Substitutions in a nanobody modelled against arrestin domain-containing protein 3

The target was arachnid arrestin domain-containing protein 3, possibly a single domain of it: MGKLRVFEIVFDNGKSVYNPSELVNGKCIVDLRGDMKMKTLRILMRGVAKVHWTESRSTGNRLGAYTEHYNAEIEYFLKRQVLFGSETGDGREVLTEGRHEFHFSFQLPSGGISTSFEGKYGSIRYWLKAEMEKPWTFNHKAKKHLL

The starting binder was a 126-residue nanobody: QVQLQESGGGLVQAGGSLRLSCAASGSFSGINKMGWYRQAPGKEREFVAGISSGGSAGYADSVKGRFTISRDNAKNTVYLQMNSLKPEDTAVYYCAVELPDDDNDPYQTGDDNIYWGQGTQVTVSS

Folding the sequences together gives this model.
Amino acid sequence: MGKLRVFEIVFDNGKSVYNPSELVNGKCIVDLRGDMKMKTLRILMRGVAKVHWTESRSTGNRLGAYTEHYNAEIEYFLKRQVLFGSETGDGREVLTEGRHEFHFSFQLPSGGISTSFEGKYGSIRYWLKAEMEKPWTFNHKAKKHLL
Amino acid sequence: QVQLQESGGGLVQAGGSLRLSCAASGSFSGINKMGWYRQAPGKEREFVAGISSGGSAGYADSVKGRFTISRDNAKNTVYLQMNSLKPEDTAVYYCAVELPDDDNDPYQTGDDNIYWGQGTQVTVSS
């Protein structure tokens, strides 16, 4: 836990707003105080639409009413890329002390996705997650939003 | 919600043994990793032992060869067998579990899938 100084995702040229069909280019920065054993460092890009709504319902008398909650979600896409190690490895990979930069590039779909949105009744969100999968200790994660 | 219940702590003479247990209950689909941490008075909480769902285990150097971690996936319970106890092992021992990460919420931070127990005191007299 004390070996990890920096774990973050940055986009190339500071770009944070993307359109369909664009490449999302960037790097995952890892800075370690000492060598770290891990199975894999992976990054994913995900887009999800969620909706939430309520309906008032009656129990059939004047005093019986309640609110019913409904949720739905649609995954627009999930893409992933291995930056270090292997998804199928035995956890013997070692990332050495110091600063590492792992480049990634994800292709956004050409269509069928909507602009990001946050509202009372739903959301449309796009983000990246980088994750260090460790053999027997808790994993480390970093997340970054797309607009 | 996850609730963790530690048991098995207490007072023991140096060279003795204790077995800690921690049962997880609540609403979850599974548990990824389980572990034990400890905090002695005036010190920061430190890692003791961890174990994956597949049974792969690791230990802090200070306890290797003396402590053994195990888990029962059917009972959602993790154990710590502590042998050859030393006064330096005196601490509050915390159970911790990692649930699978929720990929559907980009605003939750990296440790929001980790849950901690209340702790159990282990005291080793010289």
């Amino acid at each position: 836990m004390g070996k990890l100084r920096v774990f973050e995702i940055v986009f190339d040229n500071g770009k944070s707003v993307y359109n369909p069909s664009e490449l999302v280019n960037g790097k995952c920065i890892v800075d370690l105080r000492g060598d770290m054993k891990m199975k894999t460092l992976r990054i994913l890009m995900r887009g999800v639409a969620k909706v939430h709504w309520t309906e008032s319902r009656s129990t059939g008398n004047r005093l019986g009413a309640y609110t019913e909650h409904y949720n739905a979600e649609i995954e627009y896409f999930l893409k992933r890329q291995v930056l270090f190690g292997s998804e199928t490895g035995d956890g013997r990979e070692v990332l050495t002390e110091g600063r590492h930069e792992f480049h990634f590039s994800f292709q956004l779909p050409s269509g069928g996705i909507s602009t990001s949105f946050e509202g009372k009744y739903g959301s449309i969100r796009y983000w990246l997650k980088a994750e260090m999968e460790k053999p027997w200790t808790f994993n480390h994660k970093a997340k970054k939003h797309l607009l | 919600q996850v609730q963790l219940q530690e048991s098995g702590g207490g007072l023991v003479q140096a060279g003795g043994s204790l077995r800690l247990s921690c049962a997880a209950s609540g609403s979850f689909s599974g548990i990824n990793k389980m572990g034990w941490y400890r905090q002695a008075p005036g010190k920061e909480r430190e890692f003791v032992a961890g174990i994956s769902s597949g049974g792969s285990a690791g230990y802090a150097d200070s306890v290797k060869g003396r402590f053994t971690i195990s888990r029962d996936n059917a009972k959602n319970t993790v154990y710590l067998q502590m042998n050859s106890l030393k006064p330096e092992d005196t601490a509050v021992y915390y159970c911790a579990v990692e649930l699978p990460d929720d990929d559907n919420d980009p605003y939750q931070t990296g440790d929001d899938n980790i849950y901690w127990g209340q702790g159990t005191q282990v005291t080793v007299s010289s």

The target site combined a lysine- and arginine-rich strand surface, running from R46 and K50 across R125 and W127 to K141, K143 and H145, with a loop bearing W136, T137 and F138. The binder's CDR3 lay across the strands, while its K33, framework and CDR3 base met the loop. Numbering is sequential along each chain, with no antibody scheme. All structures and binding effects here were computed, not measured. Each variant was compared with the baseline, the best design up to that point, and every substitution was in the binder.

The first variant combined D102Y and N104R. D102 had grazed the target's K143, while N104 hydrogen-bonded to its R46, E73 and K50. The pair was predicted to be neutral and was not kept. Y102 found no steady partner. R104 formed salt bridges with E73 and E75 but sat near R46, so repulsion may have offset the attraction.

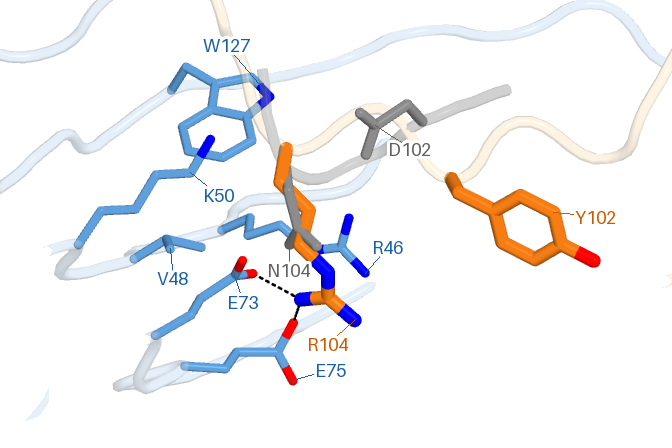
N104R and D102Y near target R46, K50, E73 and E75, with old side chains gray, new ones orange and target residues blue. In every panel, a dashed line is a polar contact in that particular model; some don't hold up in repeat predictions, and the text doesn't count them.

N104Y replaced the same asparagine and its hydrogen bonds with an aromatic residue. Computed binding went up, and this became the baseline. The tyrosine packed against the target's V48, K50, R125 and W127 and hydrogen-bonded to S123. A ring probably covered the nonpolar parts of these side chains better than a short amide could.

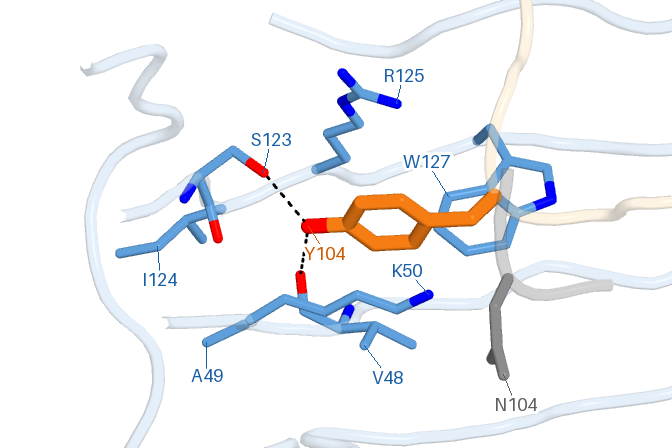
N104Y with target V48, K50, S123, R125 and W127.

Next came E98Q and Q108S. E98 had rested on the target's F138 and bonded to the N139 backbone, while Q108 now only brushed K143. The result was a predicted gain, and both were carried forward. Q98 added packing on N139, and S108 bonded to K143 through backbone and side chain. Removing a charge beside F138 or fitting a smaller polar group beside K143 could each have helped.

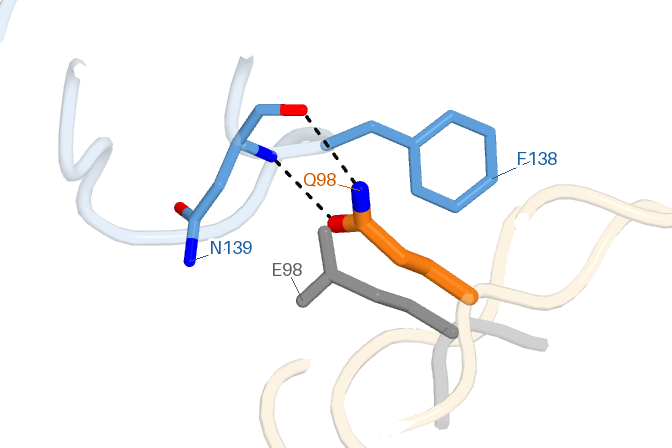
E98Q with target F138 and N139.

N32F and S108G changed a CDR1 residue at the edge of the target's N139 and the serine bonded to K143. The predicted effect was negative. F32 remained peripheral, G108 lost the hydrogen bonds, and the binder's contacts with target W136 thinned. The missing serine was a plausible cause, though not an isolated one.

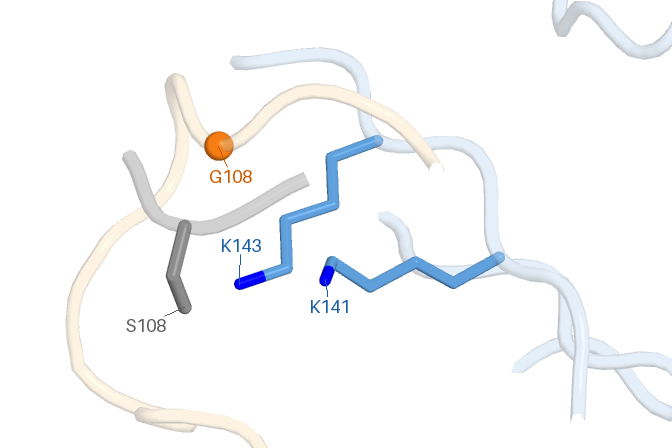
S108G with target K141 and K143.

I51F was paired with N113R. I51 had shared a backbone hydrogen bond with the target's W136, and N113 lay just within reach of K141. This variant underperformed in silico. R113 gained nothing and F51 lost the bond, perhaps because the larger ring shifted the CDR2 backbone.

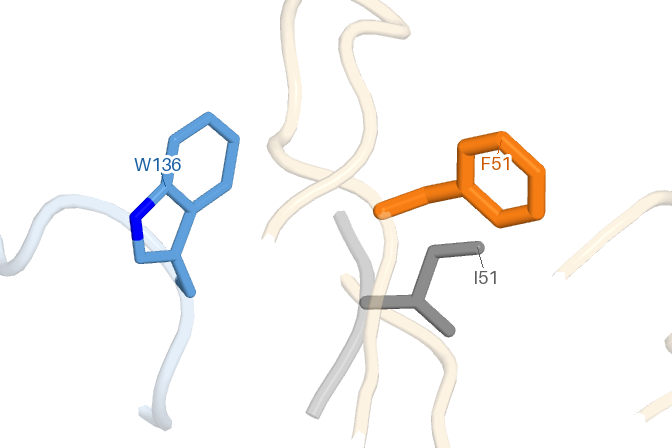
I51F with target W136.

D101G removed an aspartate that formed salt bridges with the target's K129, K141 and K143. Computed binding went down. Glycine made no lasting contact, and although the binder's D103 picked up K129, that apparently could not replace a carboxylate placed within the lysine cluster.

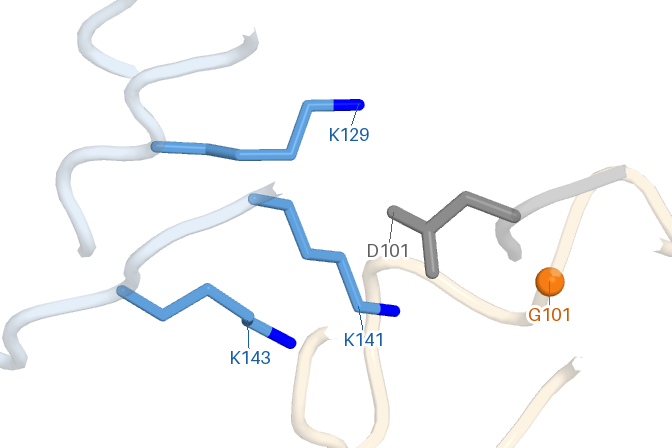
D101G with target K129, K141 and K143.

Another variant combined A96L, Y104N and S108T. A96 had packed on the target's F138, Y104 by then lay on R46, V48 and E73, and S108 bonded to K143. The predicted loss was large. L96 and T108 kept their predecessors' contacts, whereas N104 traded ring packing for hydrogen bonds to R46 and E73. That fitted the earlier benefit of tyrosine, although crowding by leucine might have contributed.

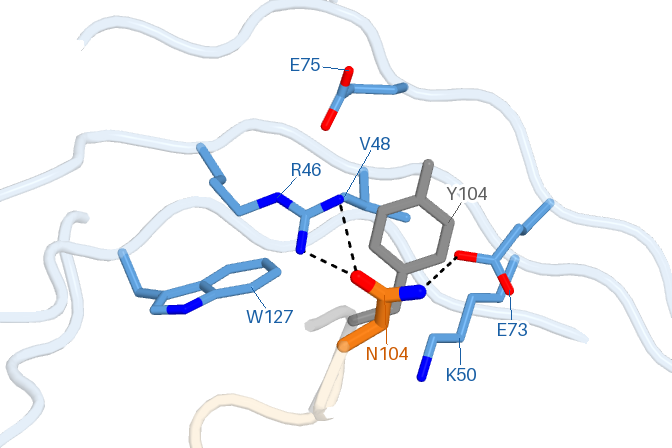
Y104N with target R46, V48, K50 and E73.

Y107F and I114L were conservative substitutions. Y107 had bonded to the target's E118 and packed on R125 and H145, and I114 leaned on F138. Together they were predicted to be deleterious. L114 still met F138, but F107 retained only H145. Either the loss of polar character at 107 or the altered branching at 114 could have been responsible.

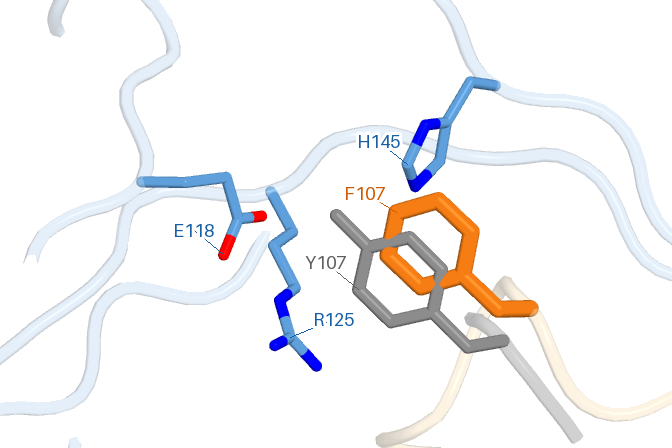
Y107F with target E118, R125 and H145.

D103G removed the side chain of a residue whose backbone bonded to the target's R46. The predicted effect was negative. That bond survived, but farther along CDR3, Y107 left target R125 and S108 lost its backbone bond to K143. Glycine may have made the loop too flexible.

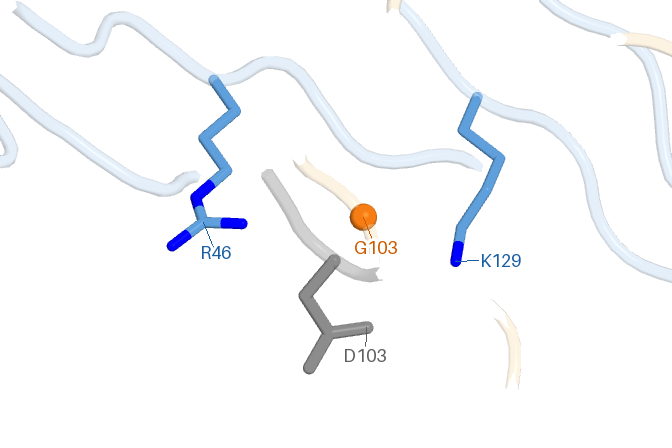
D103G with target R46 and K129.

S52F enlarged a CDR2 residue that scarcely reached the target's P135. Computed binding fell. F52 packed on W136, but the binder's K33 lost its packing on W136 and T137, and I51 lost its backbone bond. The new ring seemed to displace more useful contacts than it supplied.

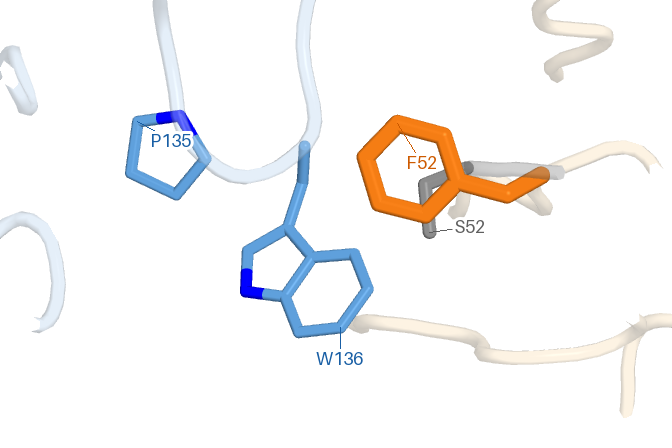
S52F with target P135 and W136.

S52G, D103E and S108T were then tried together, at positions that had respectively skirted the target's P135, bonded to R46 and bonded to K143. Computed binding was essentially unchanged, and the baseline stayed. G52 had no stable contact, E103 added a salt bridge to R46, and T108 bonded as serine had. Each was probably tolerated, unless opposing effects cancelled.

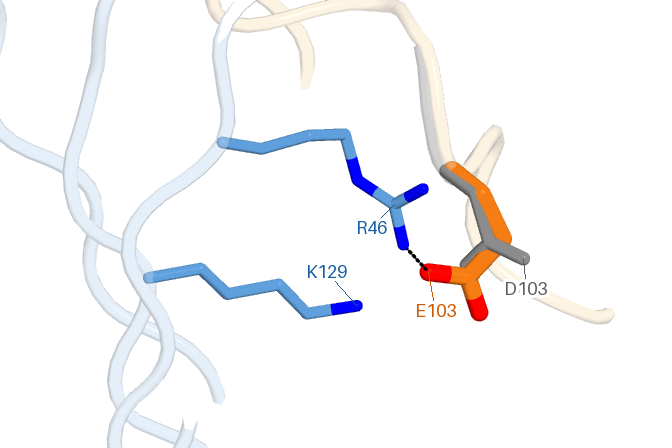
D103E with target R46 and K129.

P106W replaced a proline seated on the target's R125, W127 and H145. It brought a predicted loss. Tryptophan packed on the same residues, but the binder's D101 lost its salt bridge to K143 and Y107 slipped off H145. Proline's compact, rigid ring probably held the loop in better register.

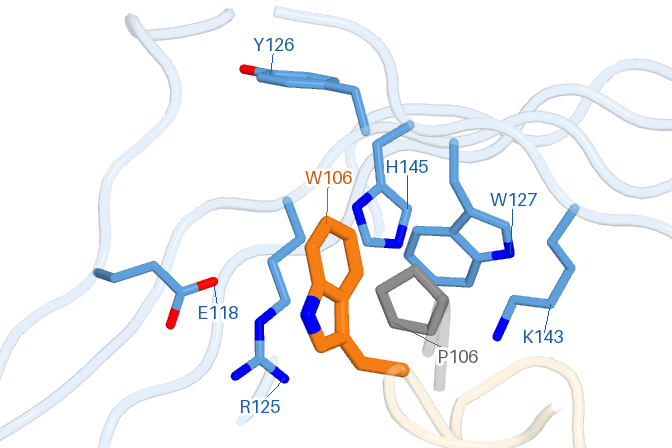
P106W with target R125, W127, K143 and H145.

A57Y, D103T and Y107D came next. A57 had been marginal to the target's W136, D103 bonded to R46, and Y107 contacted E118, R125 and H145. The combination outperformed the baseline in silico and replaced it. Y57 and T103 made only glancing contacts, D107 hydrogen-bonded to H145, and S108 gained a backbone bond to target K141. An acid at 107 might have suited the basic surroundings, but the contacts did not clearly explain the result or single out one substitution.

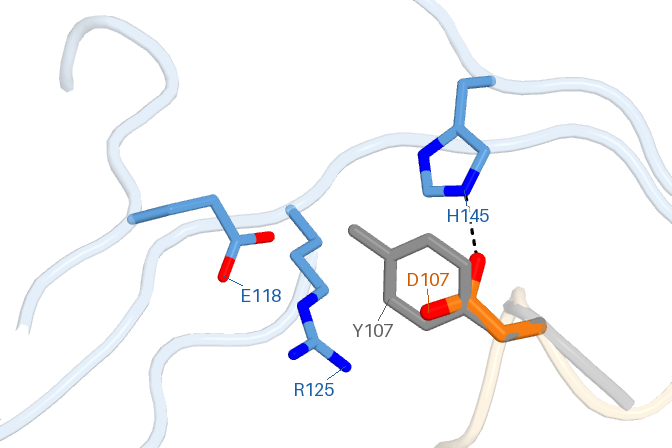
Y107D with target E118, R125 and H145.

T109W changed a threonine that packed on the target's K143 and bonded to its backbone. Computed binding dropped sharply. W109 packed on K143 and H145 without that bond. The binder's D101 lost K143 and approached the like-charged target E131, while Y104 lost V48 and K50. The indole appeared to push much of CDR3 out of place.

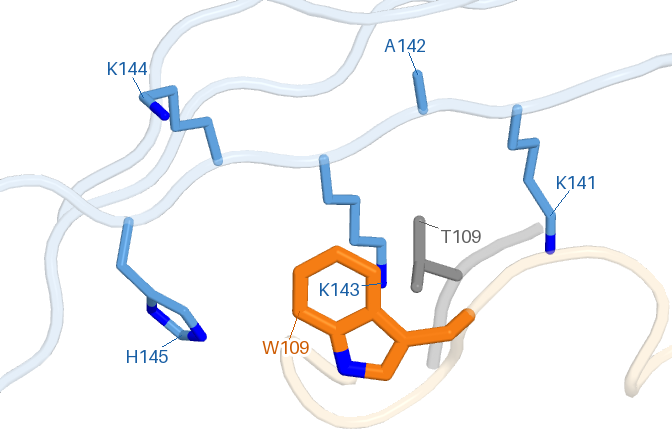
T109W with target K141, K143 and H145.

P106R and G110L altered the proline on the target's R125, W127 and H145 and a glycine paired backbone to backbone with K141. They were predicted to be strongly deleterious. R106 lost W127 and put positive charge beside R125. L110 packed on K141 without the backbone bond, and neighbouring S108 and T109 also lost bonds to that strand. Repulsion and a distorted backbone probably both played a part.

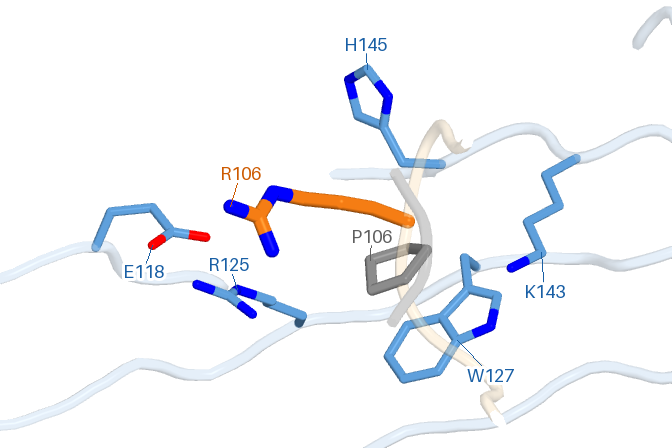
P106R with target R125, W127, K143 and H145.

The best design overall carried A57Y, E98Q, D103T, N104Y, Y107D and Q108S. It far outperformed the start in silico, with a confidently predicted interface: QVQLQESGGGLVQAGGSLRLSCAASGSFSGINKMGWYRQAPGKEREFVAGISSGGSYGYADSVKGRFTISRDNAKNTVYLQMNSLKPEDTAVYYCAVQLPDDTYDPDSTGDDNIYWGQGTQVTVSS

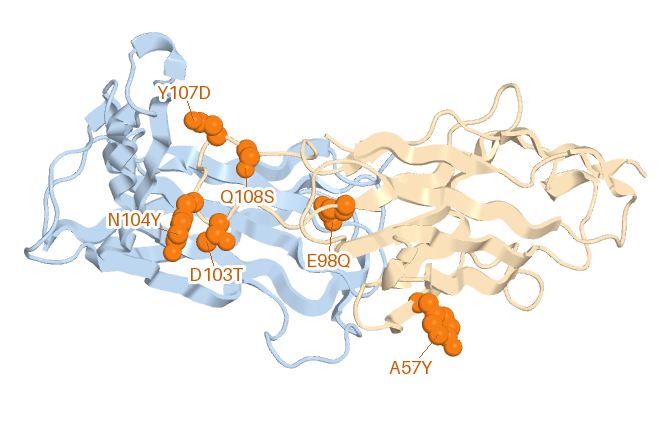
The final complex, with the target pale blue, the binder pale orange and side chains that differ from the start as orange spheres.

Against the target's strands, the predictions favored an aromatic ring at binder position 104, over R46, V48 and E73, and a compact proline at 106, on R125, W127 and H145. They favored an acid at 101 among K129, K141 and K143, with binder D112 also meeting K141. Small residues suited the stretch that hydrogen-bonded along K141 to K143: serine or probably threonine at 108, threonine at 109 and glycine at 110. Aspartate at 107 and neutral glutamine at 98 were favored only as parts of combinations.

On the target's loop, binder K33 supplied hydrogen bonds, F47 packed on T137, and Y37, A96, Q98 and I114 surrounded F138. The predictions argued against bulky rings at 52, 106 and 109 and against glycine at 101 or 103. Less certainly, they disfavored bulk at 51 or 110 and positive charge beside target R125. A new contact was of little predicted value when it cost the ones already holding the loops in place.